Engineer: What is the target, and where does the binder sit on it?

Analyst: It is a bacterial protein annotated as ammonia monooxygenase, possibly just one domain of it. The site spans several strands, neighboring loops and both ends of the chain. All structures and binding effects here are computed predictions, not experimental measurements.

Engineer: The target sequence is: MPKLMRLDQKTVRDPEYLFWCPGCGDNHWFKTTGKEPRWTFNGDMERPTVHASILVKSANRESDRTCHLFIQDGRIQYLNDCSHDLAGQTVNMEDVGQ

We start from this 75-residue minibinder: MTKEELKKELIELFIELSEKYGKPPEFAHGGGVYFGKKKFSKEEIESAMNILLQVVEVYSPKRIEAMIKKLKKQQ

Co-folded model of the target and the binder:
């Protein structure tokens, strides 16, 4: 079961691949082409590896939230600067349809 | 609620919040970076809606319910 969803590039700007972040209870994305930021991706939808880190910061003034992570071999490695309960932990990625 | 009812509620919340705040709800944009971004074009809001329309087709009702809950906190 895939861990990523590839978005229809005809209708969506910038986001190319979506994944579920259990730490945020939200989606995050990356892209491999176009303007920065850009990532490298091993092409494996079941066991993705993505370089480099993904940093998501809220622009909402009421919520200064940070999610900072690596995707390696189908797992998310959260860095310690995450503002959620999974900071510093490694978890298996959830399936897209979950 | 059925999955179809949950999808409808989520889409309606997205529209309501996007119109109210002039920008897409964070999760419906795919959780992207909003570093100081204050202006969203009509095309950017449409892109975020198209992400939402794709995810509601594959997500479980439980995940859609979680997304609805997050949006309701933003009303």
């Amino acid at each position: 079961m895939p861990k990523l969803m590839r978005l229809d590039q005809k209708t969506v700007r910038d986001p190319e691949y979506l994944f579920w972040c259990p730490g945020c209870g939200d989606n995050h994305w990356f892209k491999t082409t176009g303007k920065e930021p850009r990532w490298t991706f091993n092409g494996d939808m079941e066991r993705p590896t993505v370089h480099a880190s993904i940093l998501v910061k809220s622009a909402n003034r009421e919520s200064d939230r940070t999610c900072h992570l690596f995707i390696q071999d189908g797992r998310i490695q959260y860095l310690n600067d995450c503002s959620h309960d999974l900071a510093g932990q490694t978890v298996n990625m959830e399936d897209v349809g979950q | 609620m059925t999955k179809e009812e949950l999808k409808k509620e989520l889409i309606e919340l997205f529209i309501e919040l996007s119109e109210k705040y002039g920008k897409p709800p964070e999760f419906a944009h795919g959780g992207g970076v909003y570093f100081g971004k204050k202006k969203f074009s009509k095309e950017e809001i449409e892109s975020a809606m198209n992400i939402l329309l794709q995810v509601v087709e594959v997500y479980s009702p439980k995940r859609i319910e979680a997304m609805i809950k997050k949006l309701k906190k933003q009303q």

How does it make contact?

Analyst: Binder helix 2 lies along the target's N-terminal stretch, from Met5 to Pro15. Helix 3 and the loop before it meet target Trp20 and the C-terminal tail, while earlier binder loops reach target Asp26, Lys57 and Ser58. This design is our first running best.

Engineer: Would Arg63Gln make it bind any differently?

Analyst: Yes, more weakly, by prediction. In helix 3, Arg63 packs against target Trp20 and Gln98, forms a salt bridge with Glu94, and hydrogen-bonds to the backbone of Val96 and Gln98. The shorter, neutral glutamine trades all that for a backbone bond to target Asp95.

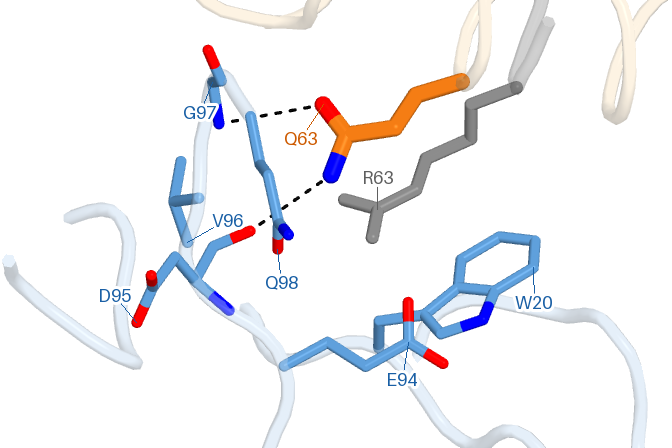
Arg63Gln near target Trp20 and Glu94 to Gln98, with the old side chain gray, the new one orange and target residues blue. In every panel, a dashed line is a polar contact in that particular model; some don't hold up in repeat predictions, and the text doesn't count them.

Engineer: Do Gly36Ala and Arg63Gly together hurt binding?

Analyst: Yes, they are predicted to hurt. Loop residue 36 goes from grazing target Ala59 to having no steady contact, and Gly63 only brushes target Gln98. Losing the arginine's network is a plausible cause, though the mutations aren't separated.

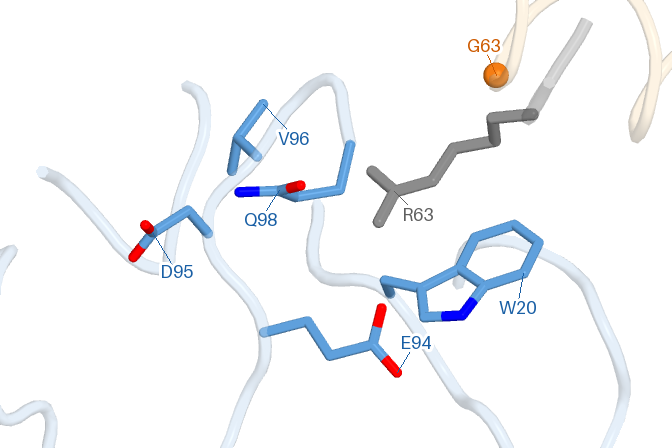
Arg63Gly beside target Trp20, Glu94 and Gln98.

Engineer: Is the variant with Glu26Ala and Arg63Ser a stronger binder than the running best?

Analyst: No, it is modelled as far weaker. The binder's loop residue 26 stops packing against target Ser58. Ser63 keeps a bond to the target's Gln98 backbone but loses the salt bridge, and both it and binder Tyr59 lose their packing on Trp20.

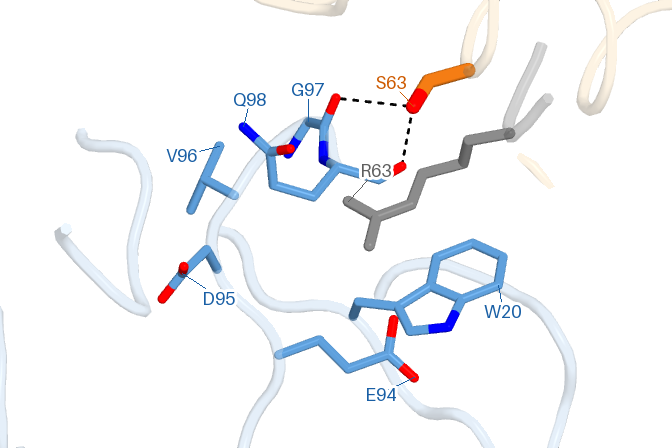
Arg63Ser with target Trp20 and Glu94 to Gln98.

Engineer: Should Val58Ala with Arg63Gln bind worse than the running best?

Analyst: Yes, the prediction is worse. In helix 2, Ala58 still meets target Met5 but swaps Val96 for Gly97. Gln63 packs on target Trp20 without a salt bridge, and binder Ser60 loses its bond to the tail.

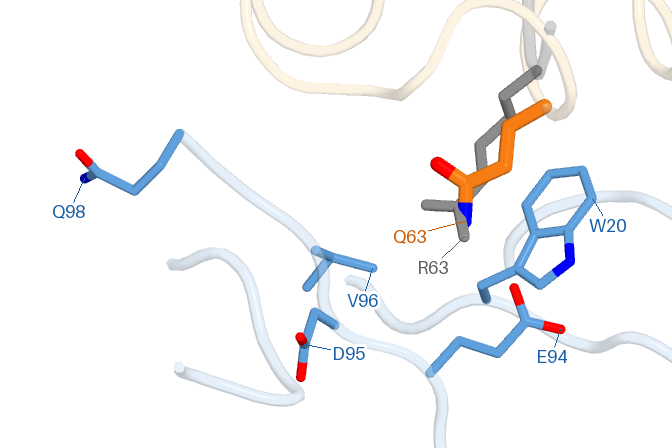
Arg63Gln among target Trp20, Glu94, Val96 and Gln98.

Engineer: How would binding shift if the binder took on Ser60Val?

Analyst: It is predicted to weaken sharply. Ser60, in the loop before helix 3, hydrogen-bonds to the backbone of target Gln98. Valine has no hydroxyl and is branched, so it may suit this polar spot poorly. The variant has no reliable placement on the target, which leaves that an inference.

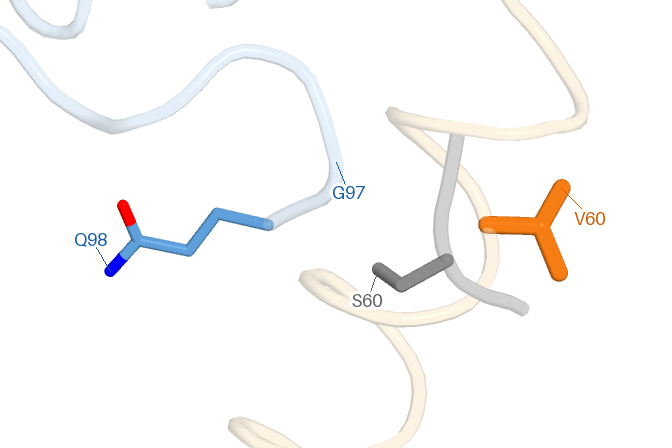
Ser60Val, laid onto the earlier design's pose, beside target Gly97 and Gln98.

Engineer: After Gly36Met and Lys70Ile, does the binder bind more or less avidly?

Analyst: Less avidly, the prediction suggests. Met36 only grazes target Ala59, as glycine did. In helix 3, Lys70 bonds to the backbone of target Cys24 and packs on Gly25, whereas isoleucine merely brushes that area. This pair alone can't show which mutation is responsible.

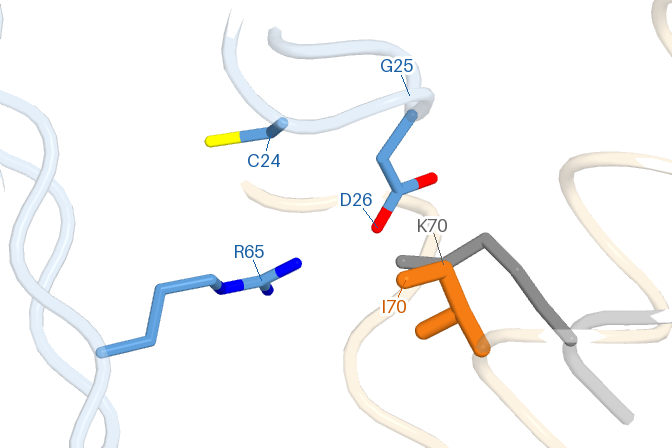
Lys70Ile near target Cys24, Gly25, Asp26 and Arg65.

Engineer: Would Arg63Glu leave binding any different?

Analyst: Yes, much weaker in the model. Glu63 makes only glancing contact with target Trp20 and the tail, and binder Ser60 loses its bond to Gln98. A negative side chain is probably unwelcome beside the target's acidic Glu94 and Asp95.

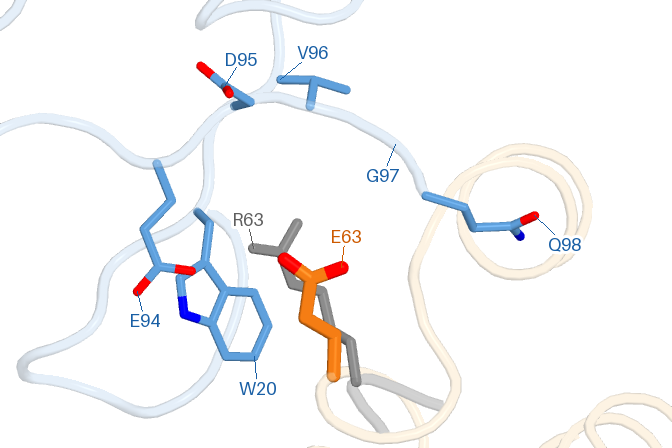
Arg63Glu facing target Trp20 and Glu94 to Gln98.

Engineer: Does Asn50Arg with Arg63Gln hurt?

Analyst: Yes, predicted binding suffers. In helix 2, Asn50 packs on target Thr11 and bonds to its backbone, while arginine rests on Gln9 instead. Gln63 reaches target Trp20 and hydrogen-bonds to Glu94, but that neutral bond may be a poor substitute for a charge pair.

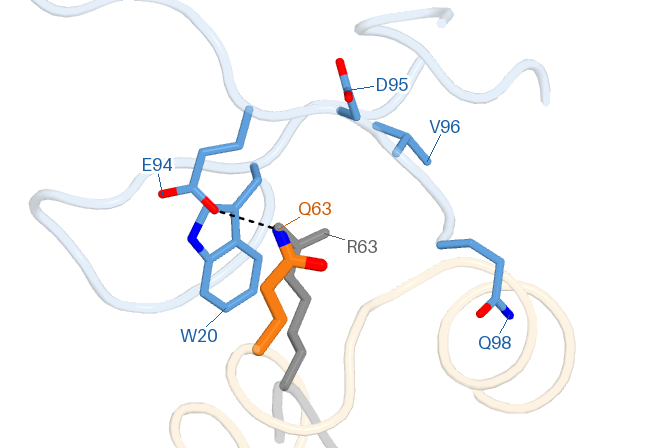
Arg63Gln alongside target Trp20, Glu94 and Gln98.

Engineer: Is the Phe27Ser and Arg63Glu variant stronger than the running best?

Analyst: No, it is computed to be far weaker. The binder's loop residue 27 packs on target Asp26 either way. Glu63 sits close to target Glu94, so repulsion likely replaces attraction, consistent with the large loss from Arg63Glu alone.

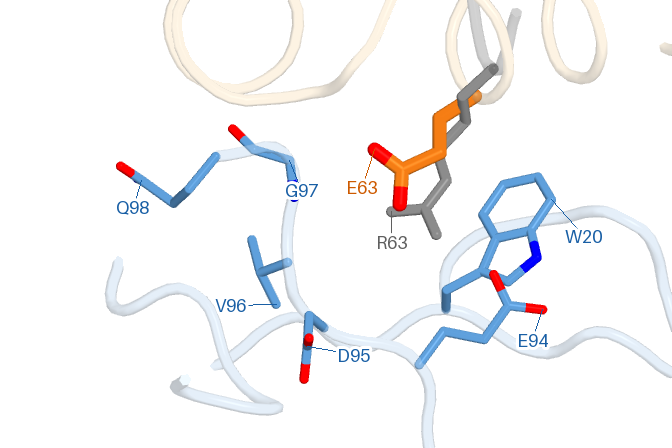
Arg63Glu with target Glu94, Asp95 and Trp20.

Engineer: Should we expect worse binding from Gln54Tyr with Arg63Phe?

Analyst: Yes, far worse is expected. Gln54, in helix 2, packs on target Leu7 and Asp8 and bonds to the Asp8 backbone. Two flexible polar side chains become bulky rings, but the model can't place this variant with confidence, so there are no new contacts to interpret.

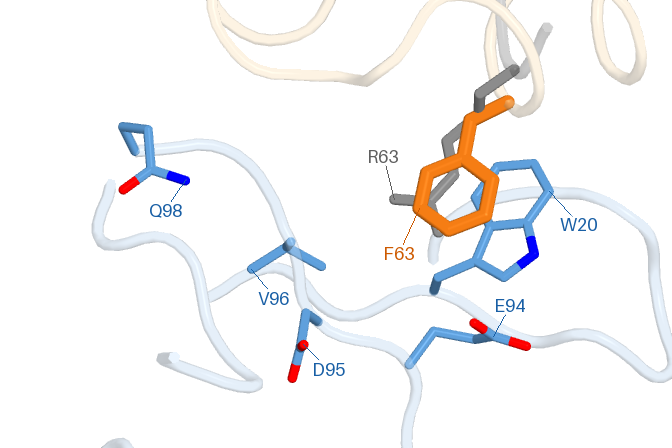
Arg63Phe and target Trp20, Glu94, Val96 and Gln98.

Engineer: How would binding shift with Arg63Met?

Analyst: It would likely weaken, going by the prediction. Methionine packs on target Trp20 and Val96 but offers neither the salt bridge nor the backbone bonds. Length and hydrophobic packing alone seem insufficient here.

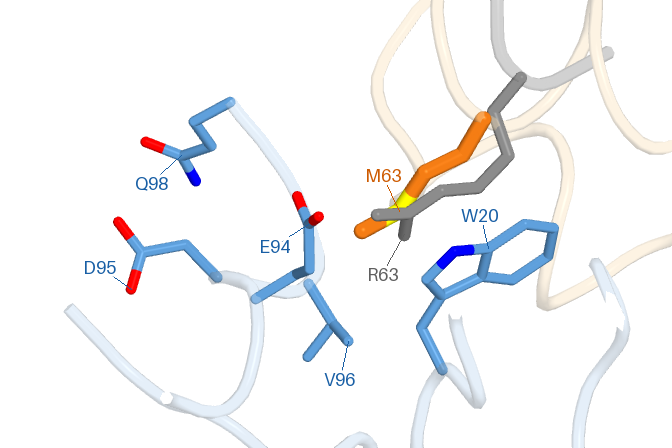
Arg63Met near target Trp20, Glu94 and Val96.

Engineer: After Phe27Met and Arg63Glu, is binding more or less avid?

Analyst: Much less avid, as modelled. No trustworthy bound arrangement emerges, so I can't say what replaces binder Phe27's packing on target Asp26. Arg63Glu causes a large loss by itself, so Met27 need not be at fault.

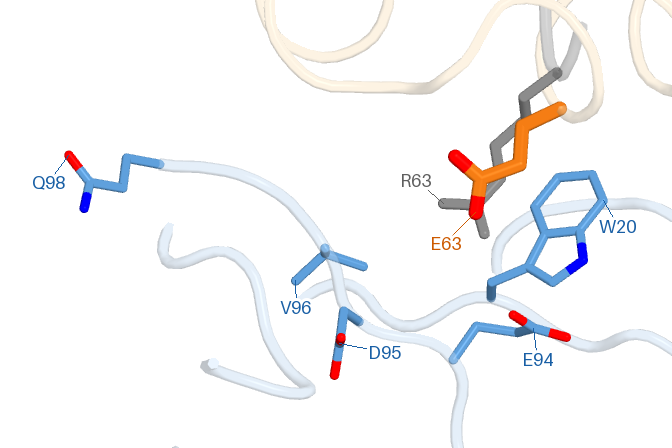
Arg63Glu shown with target Trp20, Glu94 and Asp95.

Engineer: Would Ile51Thr with Gln54Ile bind any differently from the running best?

Analyst: No, essentially no differently in the prediction. In helix 2, Ile51 packs on target Leu7, Val12 and Pro15, while threonine makes only faint contacts. Ile54 keeps target Leu7 but loses Asp8. The contacts don't explain why this costs so little, and the running best stays.

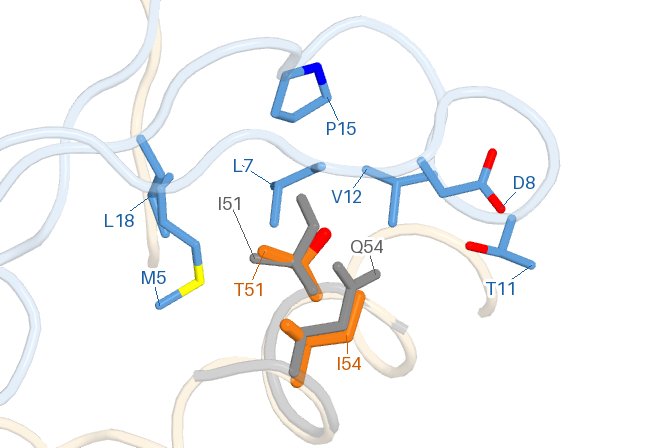
Ile51Thr and Gln54Ile near target Leu7, Asp8, Val12 and Pro15.

Engineer: Does Lys70Ile on its own hurt binding?

Analyst: No, it is predicted to help, and this becomes the running best. Ile70 gives up target Cys24 and Gly25 to pack on Asp26. Meanwhile, binder Phe27 and His29 gain backbone bonds to target Asn27, and His29 another to His28. That strand pairing may underlie the gain. The earlier loss with Gly36Met now points to the methionine or the combination.

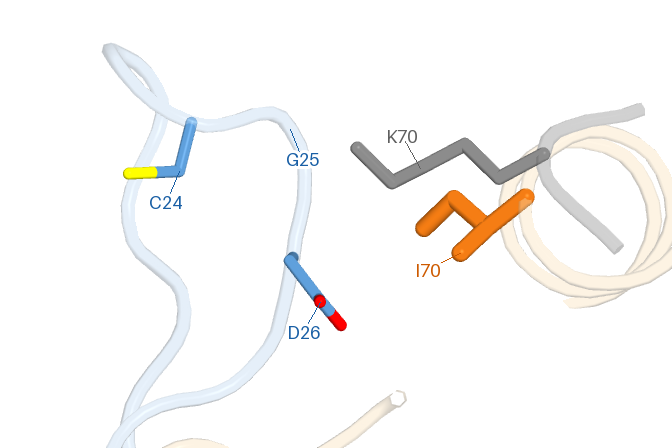
Lys70Ile beside target Cys24, Gly25 and Asp26.

Engineer: Is a variant adding His29Gln and Arg63Lys stronger than this running best?

Analyst: No, it is predicted to be weaker. His29, in the binder's strand, pairs with the backbone of target Asn27 and Trp29, bonds to Asp26 and His28, and packs on Val56. Gln29 only skims target Trp29, and binder Gly31 and Gly32 lose their pairing too. Lys63 keeps the salt bridge to target Glu94 but drops the Val96 bond.

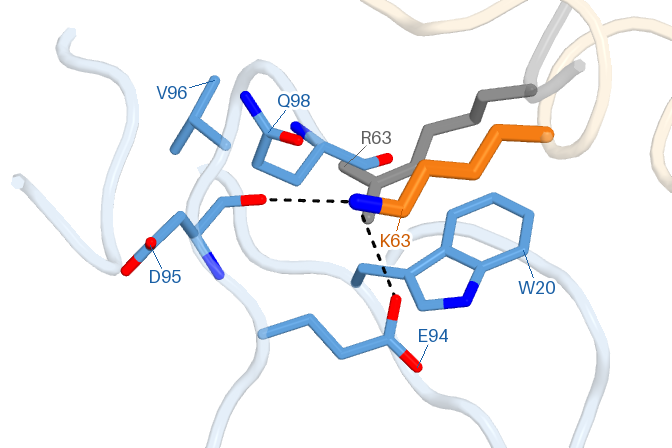
Arg63Lys with target Trp20, Glu94, Val96 and Gln98.

Engineer: Should Arg63Lys alone bind worse than the running best?

Analyst: Yes, worse according to the model. Lysine again holds target Trp20, Glu94, Asp95 and Gln98 but not Val96, and binder His29 loses its backbone bonds. Keeping the charge apparently isn't enough in this background.

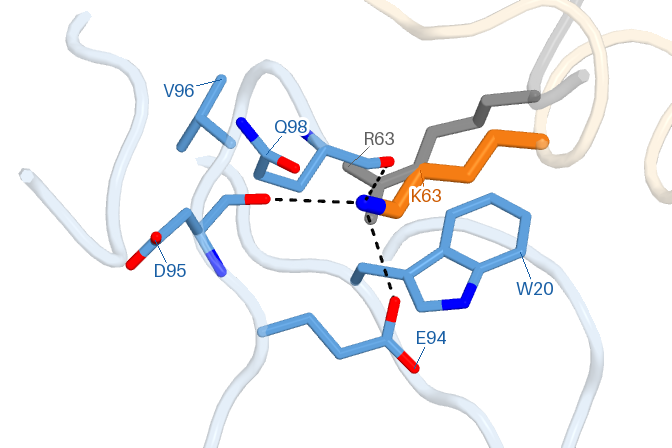
Arg63Lys near target Trp20, Glu94, Asp95 and Val96.

Engineer: How would binding shift with Glu26Asp and Ile70Lys?

Analyst: It is predicted to strengthen, giving a new running best. Binder Asp26 bonds to target Asn60, as the glutamate did, and the restored Lys70 regains the target's Cys24 backbone. Binder Phe27 adds a backbone pairing with target Asn27. This design differs from the start only by Glu26Asp, so the shorter acid seems useful, perhaps by settling the loop beside the strand.

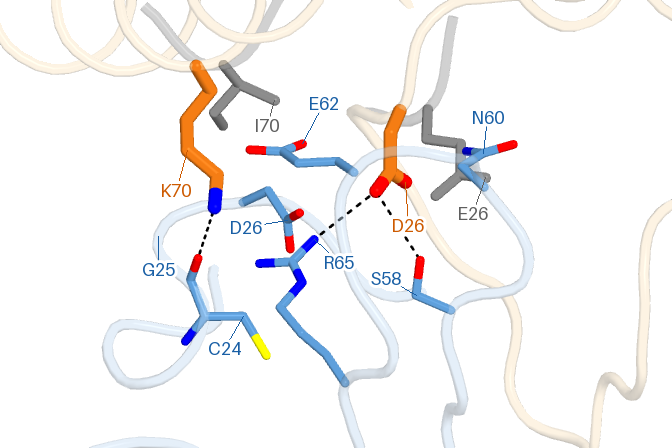
Glu26Asp and Ile70Lys with target Cys24, Ser58, Asn60 and Arg65.

Engineer: After His29Gln and Arg63Lys on this background, is binding more or less avid?

Analyst: More avid, the prediction indicates, and both are carried into the running best. Gln29 keeps the histidine's pairing with target Asn27 and Trp29 and its packing on Val56, and adds hydrogen bonds to target Asp26 and His28. Lys63 retains target Trp20, Glu94 and Gln98 while losing Asp95 and Val96, and binder Ser60 gains a backbone pairing with Gly97. The same pair fared worse with binder Glu26 and Ile70, so its value seems to depend on whether the strand stays paired.

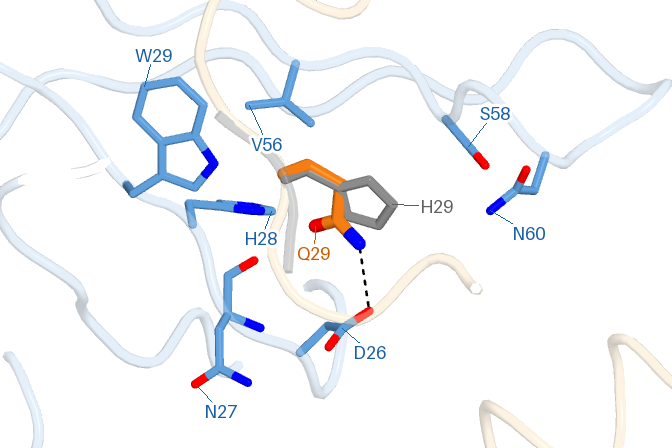
His29Gln among target Asp26, Asn27, His28, Trp29 and Val56.

Engineer: Would Gly30Asn with Gln54Leu change binding?

Analyst: Yes, it is predicted to be far weaker. In the binder's strand, Gly30 scarcely touches the target, while Asn30 packs on target His28, Trp29 and Val56. Yet binder Phe27 loses its bonds to target Asn27, and Gln29 its bond to target Asp26, so the added side chain may displace the strand. Leu54 also loses target Asp8 and only grazes Leu7. Either mutation could be responsible.

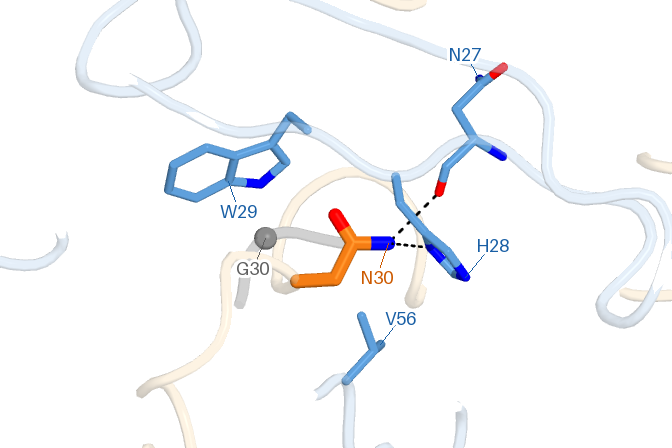
Gly30Asn beside target Asn27, His28, Trp29 and Val56.

Engineer: Which design comes out best overall?

Analyst: The one carrying Glu26Asp, His29Gln and Arg63Lys, with Lys70 as at the start. It is predicted to bind far better than the starting design, with a confidently modelled interface.

Its sequence is: MTKEELKKELIELFIELSEKYGKPPDFAQGGGVYFGKKKFSKEEIESAMNILLQVVEVYSPKKIEAMIKKLKKQQ

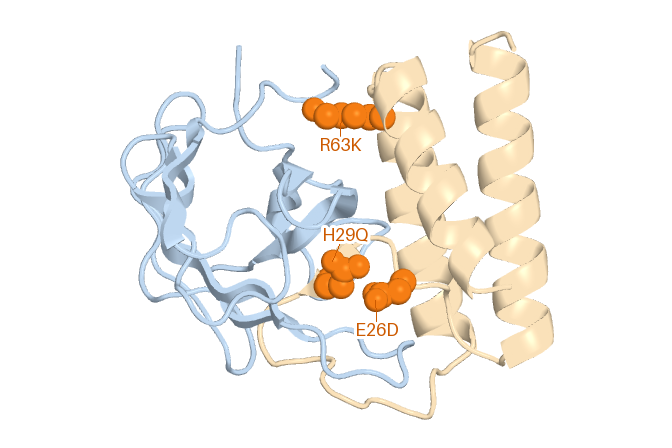
The final complex, with the target pale blue, the binder pale orange and side chains that differ from the start as orange spheres.

Engineer: So what does this target want from a binder?

Analyst: The predictions favor a long, positive side chain at binder position 63, lying on target Trp20 and pairing with Glu94. Arginine or lysine can serve, depending on the background. Every variant with a neutral residue there does worse, and every one with glutamate does far worse. Nearby, serine at binder position 60 is favored over valine for bonding to the target's tail, while binder Tyr59, Ala66 and Met67 add packing on Trp20.

They also favor backbone pairing with the target's strand from Asn27 to Trp29. The best design does this through binder Phe27 and Gln29, with a short acid at 26 and glycine at 30. Binder position 70 can take lysine or isoleucine, although the final Lys70 lies near the like charges of target Arg61 and Arg65.

Along helix 2, the best design uses Ser47, Asn50 and Gln54 to bond to the target's backbone, and Ile51 and Val58 for hydrophobic packing, though positions 51 and 54 show some tolerance. Above all, the predictions argue against removing or reversing the charge at 63, putting valine at 60, or accepting new side-chain contacts at the expense of strand pairing.